Client: The target is a protease inhibitor I42 family protein from Rosenbergiella, possibly one domain of it: MNRYTMIIAGIAMLLSLPALATDQKQRLEGVEGQLVQLVVASHPTTGYQWMIKQLPKQLIFISADHQHPENCPKGAVGCPTQQTFTFIAQQKGSADLQLIYGRSFDKASWKVETVAVTIK

The starting binder is a nanobody, numbered sequentially along its chain: DVQLVESGGGLVQPGGSLRLSCAASGDISSYFSMGWYRQAPGKQRELVATISSGGSTNYADSVKGRFTISRDNAKNTVYLQMNSLRPEDTAVYYCNADVPLRPGMRVLYWGQGTLVTVSS

Predicted structure:
Amino acid sequence: MNRYTMIIAGIAMLLSLPALATDQKQRLEGVEGQLVQLVVASHPTTGYQWMIKQLPKQLIFISADHQHPENCPKGAVGCPTQQTFTFIAQQKGSADLQLIYGRSFDKASWKVETVAVTIK
Amino acid sequence: DVQLVESGGGLVQPGGSLRLSCAASGDISSYFSMGWYRQAPGKQRELVATISSGGSTNYADSVKGRFTISRDNAKNTVYLQMNSLRPEDTAVYYCNADVPLRPGMRVLYWGQGTLVTVSS
Repeated sequence: MNRYTMIIAGIAMLLSLPALATDQKQRLEGVEGQLVQLVVASHPTTGYQWMIKQLPKQLIFISADHQHPENCPKGAVGCPTQQTFTFIAQQKGSADLQLIYGRSFDKASWKVETVAVTIK
Repeated sequence: DVQLVESGGGLVQPGGSLRLSCAASGDISSYFSMGWYRQAPGKQRELVATISSGGSTNYADSVKGRFTISRDNAKNTVYLQMNSLRPEDTAVYYCNADVPLRPGMRVLYWGQGTLVTVSS
């Protein structure tokens, strides 16, 4: 069964090939004892940034860093910044990492994002 | 499931050659890039080489002309051919993969490393 990229939502009702999307959610996977890094795009000139809401016990937080992407043209305004969260996978198991994207002083802007985590 | 397993490290004389392999459990054609980093005792981990999904390569200045990164999508493996090895190339070599999680989120996965020792 080959994987497809499907753009057309309205046509897919027919078949023994349910043109169902990819078969499963992506997970943040890691190996016990090793680093795991999550890289997320942000727009800090608007005050928006990623924050950790809930860190599962399987992860130890090391750092959160901001970097400009290497491909941002010099002099450009509005390039998204990358935030890199670095963790150590300290314990096997599955859990959720919860993040917030928003302005830190404006709770009305907050959007919770959940990332499934599996440490082997 | 994204697991990276390095192999091919060992002891080699100056001027010698080694080929490192990094076998991925996932479909590397779907990754943004894969690469090799190294860490010598007492030093920070540094970039050695990367290869994008489109085949674009990038090398640290210290290895240009001596090292070649390549990929075999059918085997889900990335290689680092290291020629004209010098004692300063002695390090643990780590495979790395930059894998999409969802729009705006990526995960950097790391292997456990393979030791390369260049000594007479």

Where do they meet?

Consultant: Mainly along the target's strands at R27 to V31 and Q34 to A41. In the binder's CDR3, G104, R106 and L108 form backbone hydrogen bonds with target A41, V39 and Q37, much as a sheet gains a strand. The binder's N-terminus lies by target E29. All structures and binding effects here are computed, not measured, and may be mistaken.

Client: In the first trial, does Y31->P in CDR1 strengthen or weaken the complex?

Consultant: It is predicted to strengthen it. Neither residue keeps steady contact with the target, so proline may act indirectly by stiffening the loop. Binder D1 now rests against target K120 and the backbone of V2 bonds to target Q34, while L101 leaves target V115. This becomes the parent, the best design so far, on which the next trial builds.

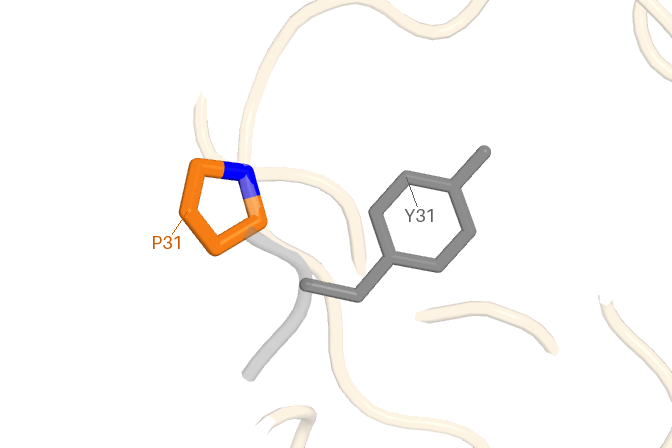
Y31->P, with no target residue near enough to draw; close-ups show old side chains in gray, new ones in orange and target residues in blue. The close-ups each come from a single predicted structure, whose polar contacts are dashed; some don't hold up in repeat predictions, and the text doesn't count them.

Client: Is binding better after S29->G + Y109->R, in CDR1 and CDR3?

Consultant: No, it is predicted to be far worse, with no reliable placement on the target. Binder S29 has no steady contact, but Y109 lies against target E29 and V36 and hydrogen-bonds to the E29 backbone. Arginine might seem a match for glutamate, yet it gives up the aromatic ring. That is a plausible cause, though the glycine may contribute.

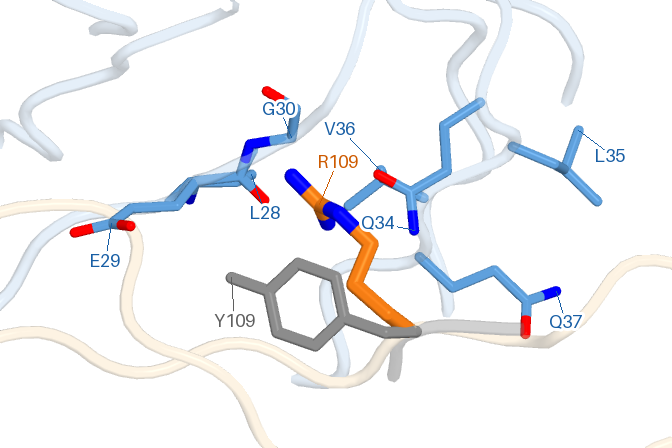
Y109->R laid onto the parent's pose, near target E29, Q34 and V36.

Client: Would you expect M34->V in CDR1 to loosen the binder's hold?

Consultant: No, the predicted hold is about the same. Neither the flexible methionine nor the shorter, branched valine steadily touches the target. The parent keeps M34.

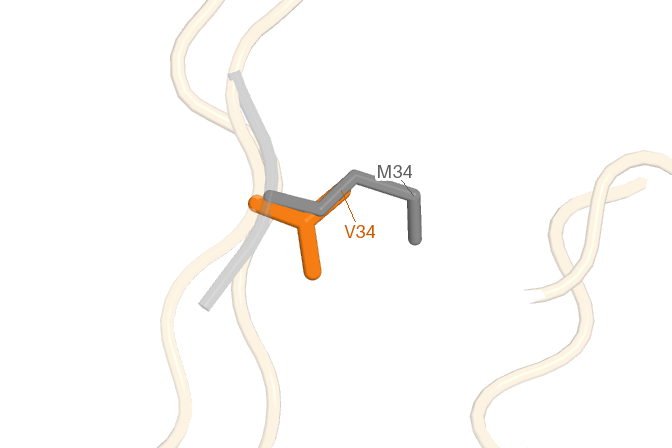
M34->V, with no target residue close enough to show.

Client: What does G54->S + L101->R + G104->P + M105->F, spanning CDR2 and CDR3, do to the complex?

Consultant: It weakens the modelled complex and shifts the pose. Proline at binder 104 touches target W50 but loses glycine's backbone bond to A41, perhaps because it has no amide hydrogen to donate. Binder R101 retains target Q26 but not R27. F105 keeps methionine's hydrophobic neighbours, target L38, V40, W50 and V115, and adds Q26 and E113, while binder 54 stays out of contact. The binder also loses its links to target K120, Q34 and T114. No single replacement can be blamed.

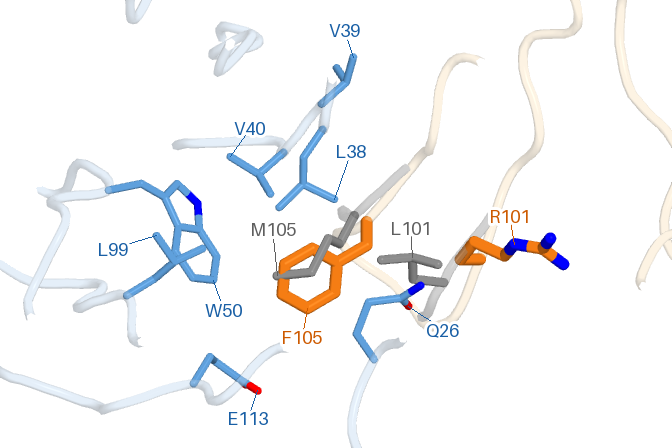
M105->F and L101->R among target Q26, L38, V40, W50 and E113.

Client: Does binding improve with L101->E + G104->R + M105->F + Y109->H, all in CDR3?

Consultant: No, the prediction is far worse, and the binder has no dependable position. Charges replace the leucine beside target Q26 and R27 and the glycine bonded to target A41. The side chain by target W50 gets bulkier, and the ring by target E29 and V36 gets smaller. Any of these could upset the fit.

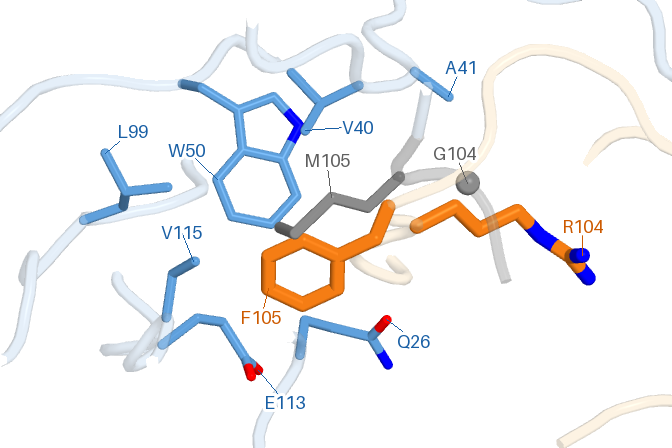
M105->F and G104->R near target V40, A41, W50 and V115.

Client: Should D27->N in CDR1 loosen the hold?

Consultant: No, it is expected to tighten it. Both side chains only graze target E29, but asparagine removes a negative charge near that glutamate while keeping a similar shape, which may ease repulsion. Binder V2 gains a backbone-to-backbone bond with target E29, and W110 settles against target L35. The new parent carries P31 and N27.

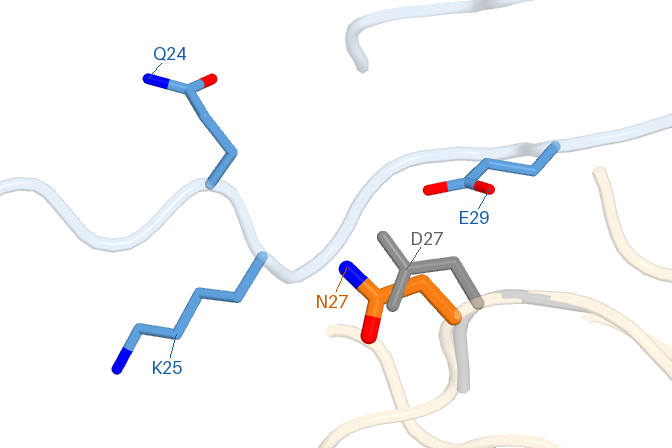
D27->N near target Q24, K25 and E29.

Client: Does going back with P31->Y strengthen or weaken the complex?

Consultant: It weakens it greatly in the prediction. Binder 31 still has no steady target contact, yet the pose moves and V2 loses its backbone bonds to target E29 and Q34. In this parent, proline seems to support the binder's placement from a distance.

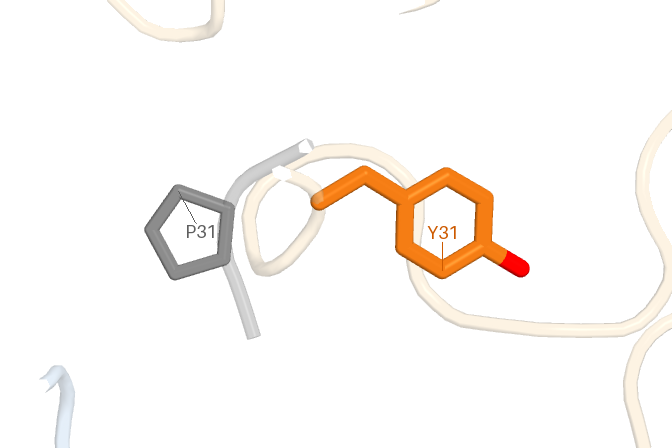
P31->Y, with no target residue in drawing range.

Client: With N27 in place, is binding better after M34->V?

Consultant: No, this time it is predicted to be worse. Neither residue has a steady target contact, so the contacts don't explain the difference from the earlier trial. M34 stays.

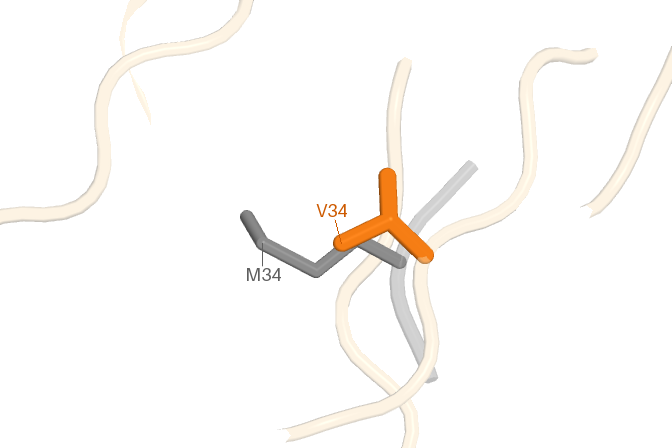
M34->V, shown without target residues because none is nearby.

Client: Would you expect R106->M in CDR3 to loosen the hold?

Consultant: Yes, severely, as no convincing complex is predicted. Binder R106 pairs its backbone with target V39 and lays its side chain over that valine. Methionine could in principle do both, which suggests that arginine's charged, hydrogen-bonding tip matters too.

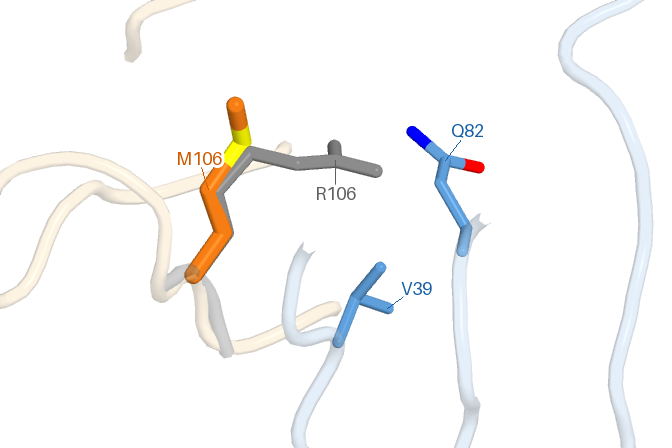
R106->M beside target V39 and Q82.

Client: Does Y109->W in CDR3 make the complex stronger or weaker?

Consultant: Much weaker, by prediction, and the pose changes. Tryptophan still touches target E29 but loses tyrosine's bond to its backbone and the contact with target V36. Binder V2 lets go of target E29 and Q34, and W110 leaves target L35. Being aromatic is apparently not enough, and tyrosine's size and hydroxyl probably both count.

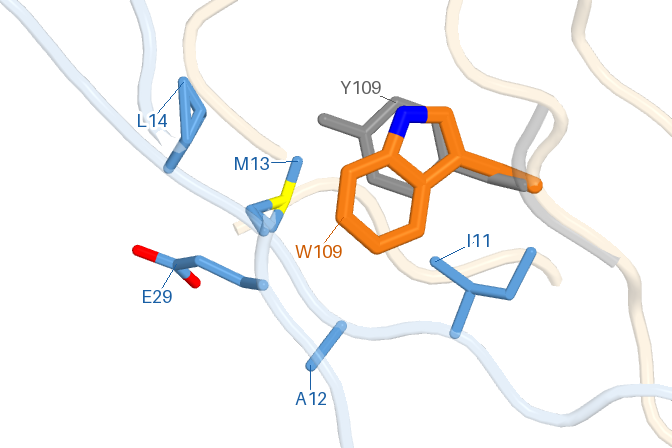
Y109->W with the old binder laid onto the new pose, showing target I11 to L14 and E29.

Client: Is binding better after S29->F + L101->V + G104->S + R106->I, across CDR1 and CDR3?

Consultant: No, it is modelled as far worse, without a settled pose. A large ring replaces the serine that brushes target Q26, and the leucine by target Q26 and R27 is shortened. The binder residues paired with target A41 and V39 both change too. Losing R106 may be enough, given the methionine result, but this trial can't separate the causes.

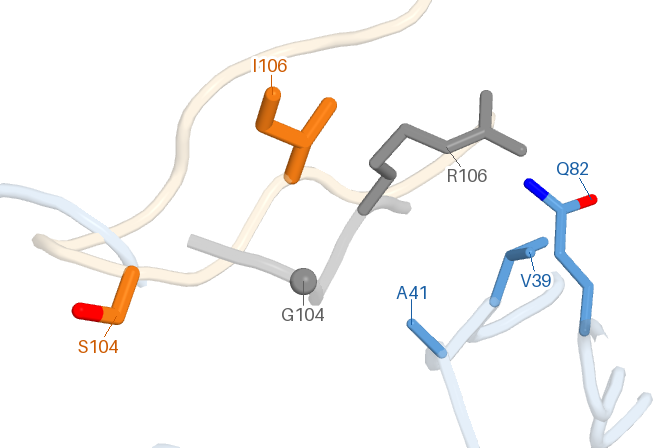
R106->I and G104->S laid onto the parent's pose, by target V39, A41 and Q82.

Client: Would P31->Y + F32->N + M34->V + S56->T, in CDR1 and CDR2, loosen the hold?

Consultant: No, the computed hold tightens. None of these positions steadily touches the target, before or after. Elsewhere, binder Q3 meets target V31, L101 regains target V115 and R106 hydrogen-bonds to target Q82, while M105 leaves target L38. P31->Y and M34->V each hurt this parent alone, so their effects seem to depend on the accompanying replacements, perhaps through loop shape. All four go into the new parent.

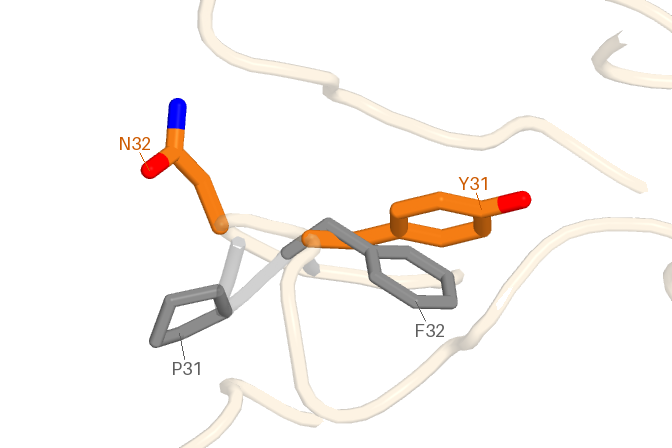
P31->Y and F32->N with the old binder laid onto the new pose and no target residue near enough to draw.

Client: Within CDR3, does P100->Q + L101->P + R106->K + V107->S strengthen or weaken the complex?

Consultant: It is predicted to weaken it sharply, leaving the binder's placement uncertain. Moving the proline from binder 100 to 101 could reshape the turn by target Q26 and R27. Lysine keeps arginine's charge but may not reproduce its bond to target Q82, and serine puts a polar group where valine meets target L28. Their separate effects are unknown.

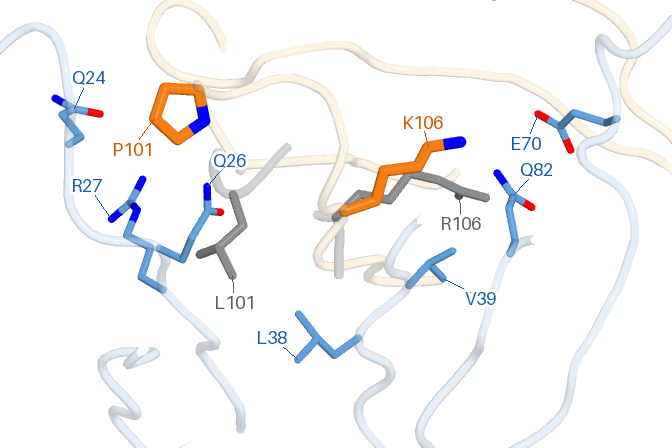
R106->K and L101->P near target Q26, R27, V39 and Q82.

Client: Is binding any better with P100->L + G104->S + R106->A + V107->L in the same loop?

Consultant: No, far worse in the prediction, again with no trustworthy pose. Alanine lacks the reach to cover target V39 or bond to Q82 as arginine does. Replacing the proline near target Q26 and the glycine at target A41 may also alter the backbone. Leucine stays hydrophobic beside target L28, but can't be judged in this company.

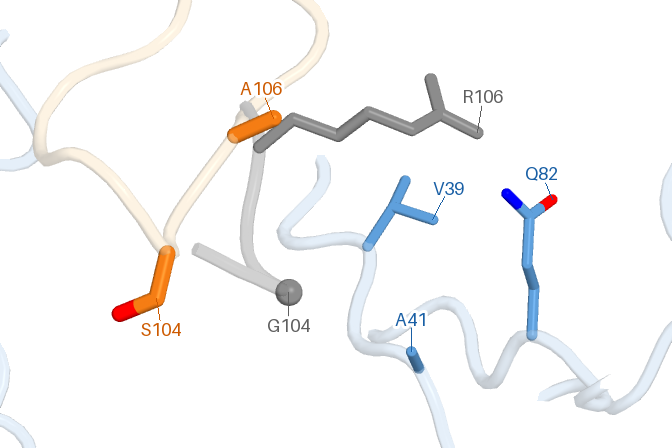
R106->A and G104->S laid onto the parent's pose, beside target V39, A41 and Q82.

Client: Would you expect L108->D in CDR3 to loosen the hold?

Consultant: Yes, the modelled hold loosens. Aspartate keeps the backbone bond to target Q37 but loses leucine's side-chain contact with target Q37 and V39. Binder R106 also loses target Q82, and D1 comes near the like-charged target E29. A short, charged side chain seems a poor cover for this strand, even with the pairing intact.

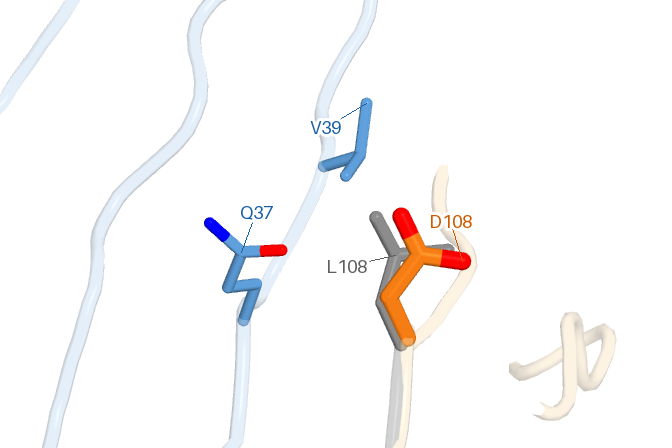
L108->D next to target Q37 and V39.

Client: Does L101->G + V107->I in CDR3 strengthen or weaken the complex?

Consultant: It strengthens the predicted complex. Isoleucine keeps valine's contact with target L28, and its extra carbon extends the reach to L38. Glycine gives up target R27 and V115 and only skims Q26, but may free the loop: binder R102 leaves the target's T114 backbone, lies against K25 and hydrogen-bonds with Q24 and Q26. Either replacement could drive the gain, and both join the parent.

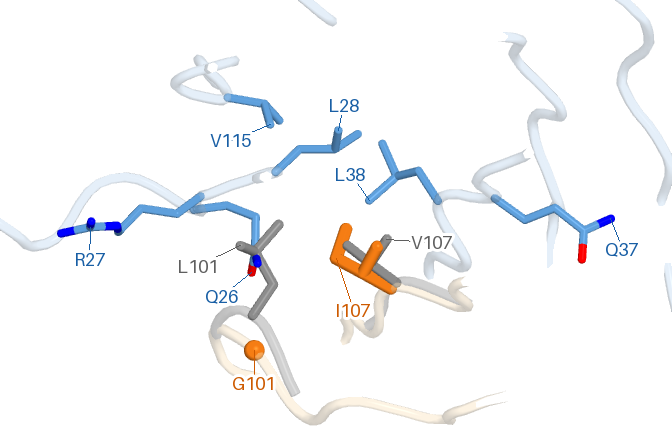
V107->I and L101->G near target Q26, R27, L28, L38 and V115.

Client: Is binding better after restoring methionine in CDR1 with V34->M?

Consultant: Not better; predicted binding is essentially unchanged. Neither residue makes steady contact with the target, and the parent keeps V34.

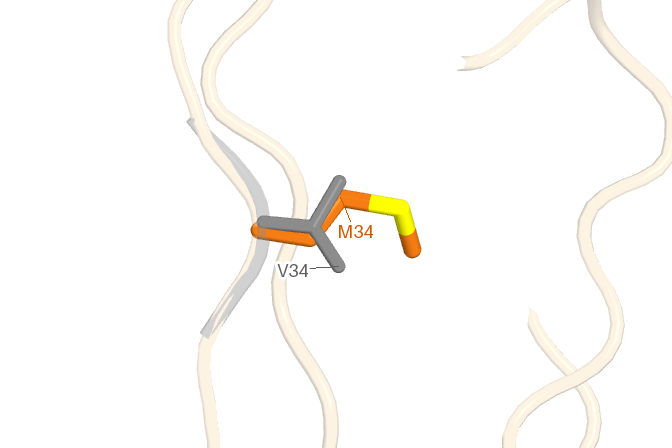
V34->M, with no target residue close enough to appear.

Client: Which design comes out best overall?

Consultant: The one carrying D27->N + F32->N + M34->V + S56->T + L101->G + V107->I, with binder 31 back to tyrosine. It is predicted to bind far better than the start, with a confidently modelled interface.

Its sequence is: DVQLVESGGGLVQPGGSLRLSCAASGNISSYNSVGWYRQAPGKQRELVATISSGGTTNYADSVKGRFTISRDNAKNTVYLQMNSLRPEDTAVYYCNADVPGRPGMRILYWGQGTLVTVSS

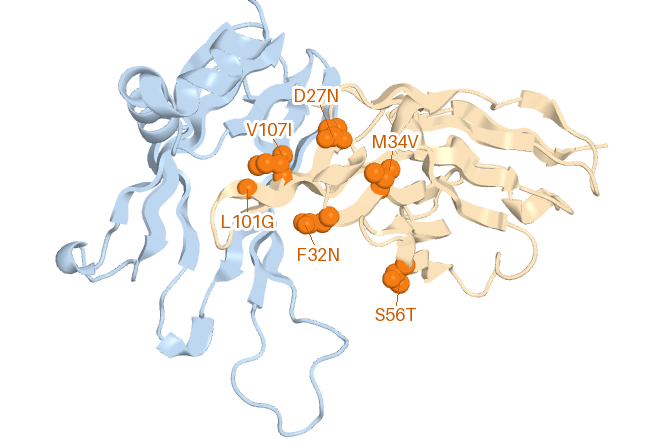
The whole final complex, with the target in pale blue, the binder in pale orange and side chains that differ from the start as orange spheres.

Client: So what does this target want from a binder?

Consultant: The predictions favor a CDR3 that pairs with the target's strand, running from binder G104, R106, L108 and W110 to target A41, V39, Q37 and L35. Single replacements support arginine at binder 106, by target V39 and Q82; hydrophobic leucine at 108, over target Q37 and V39; and tyrosine at 109, by target E29 and V36. Near target E29, they prefer neutral asparagine to aspartate at binder 27.

With less direct evidence, they favor glycine at binder 101 and 104, methionine at 105 by target V40 and W50, and isoleucine at 107 against target L28 and L38. Binder R102 and the N-terminus flank this core, at target Q24 to Q26 and at E29, V31 and Q34.

They argue against replacing binder R106, putting tryptophan at 109 or aspartate at 108, and making sweeping changes to CDR3. Binder 31 and 34 have no steady target contact yet can alter predicted binding, so each needs judging together with the rest of the sequence.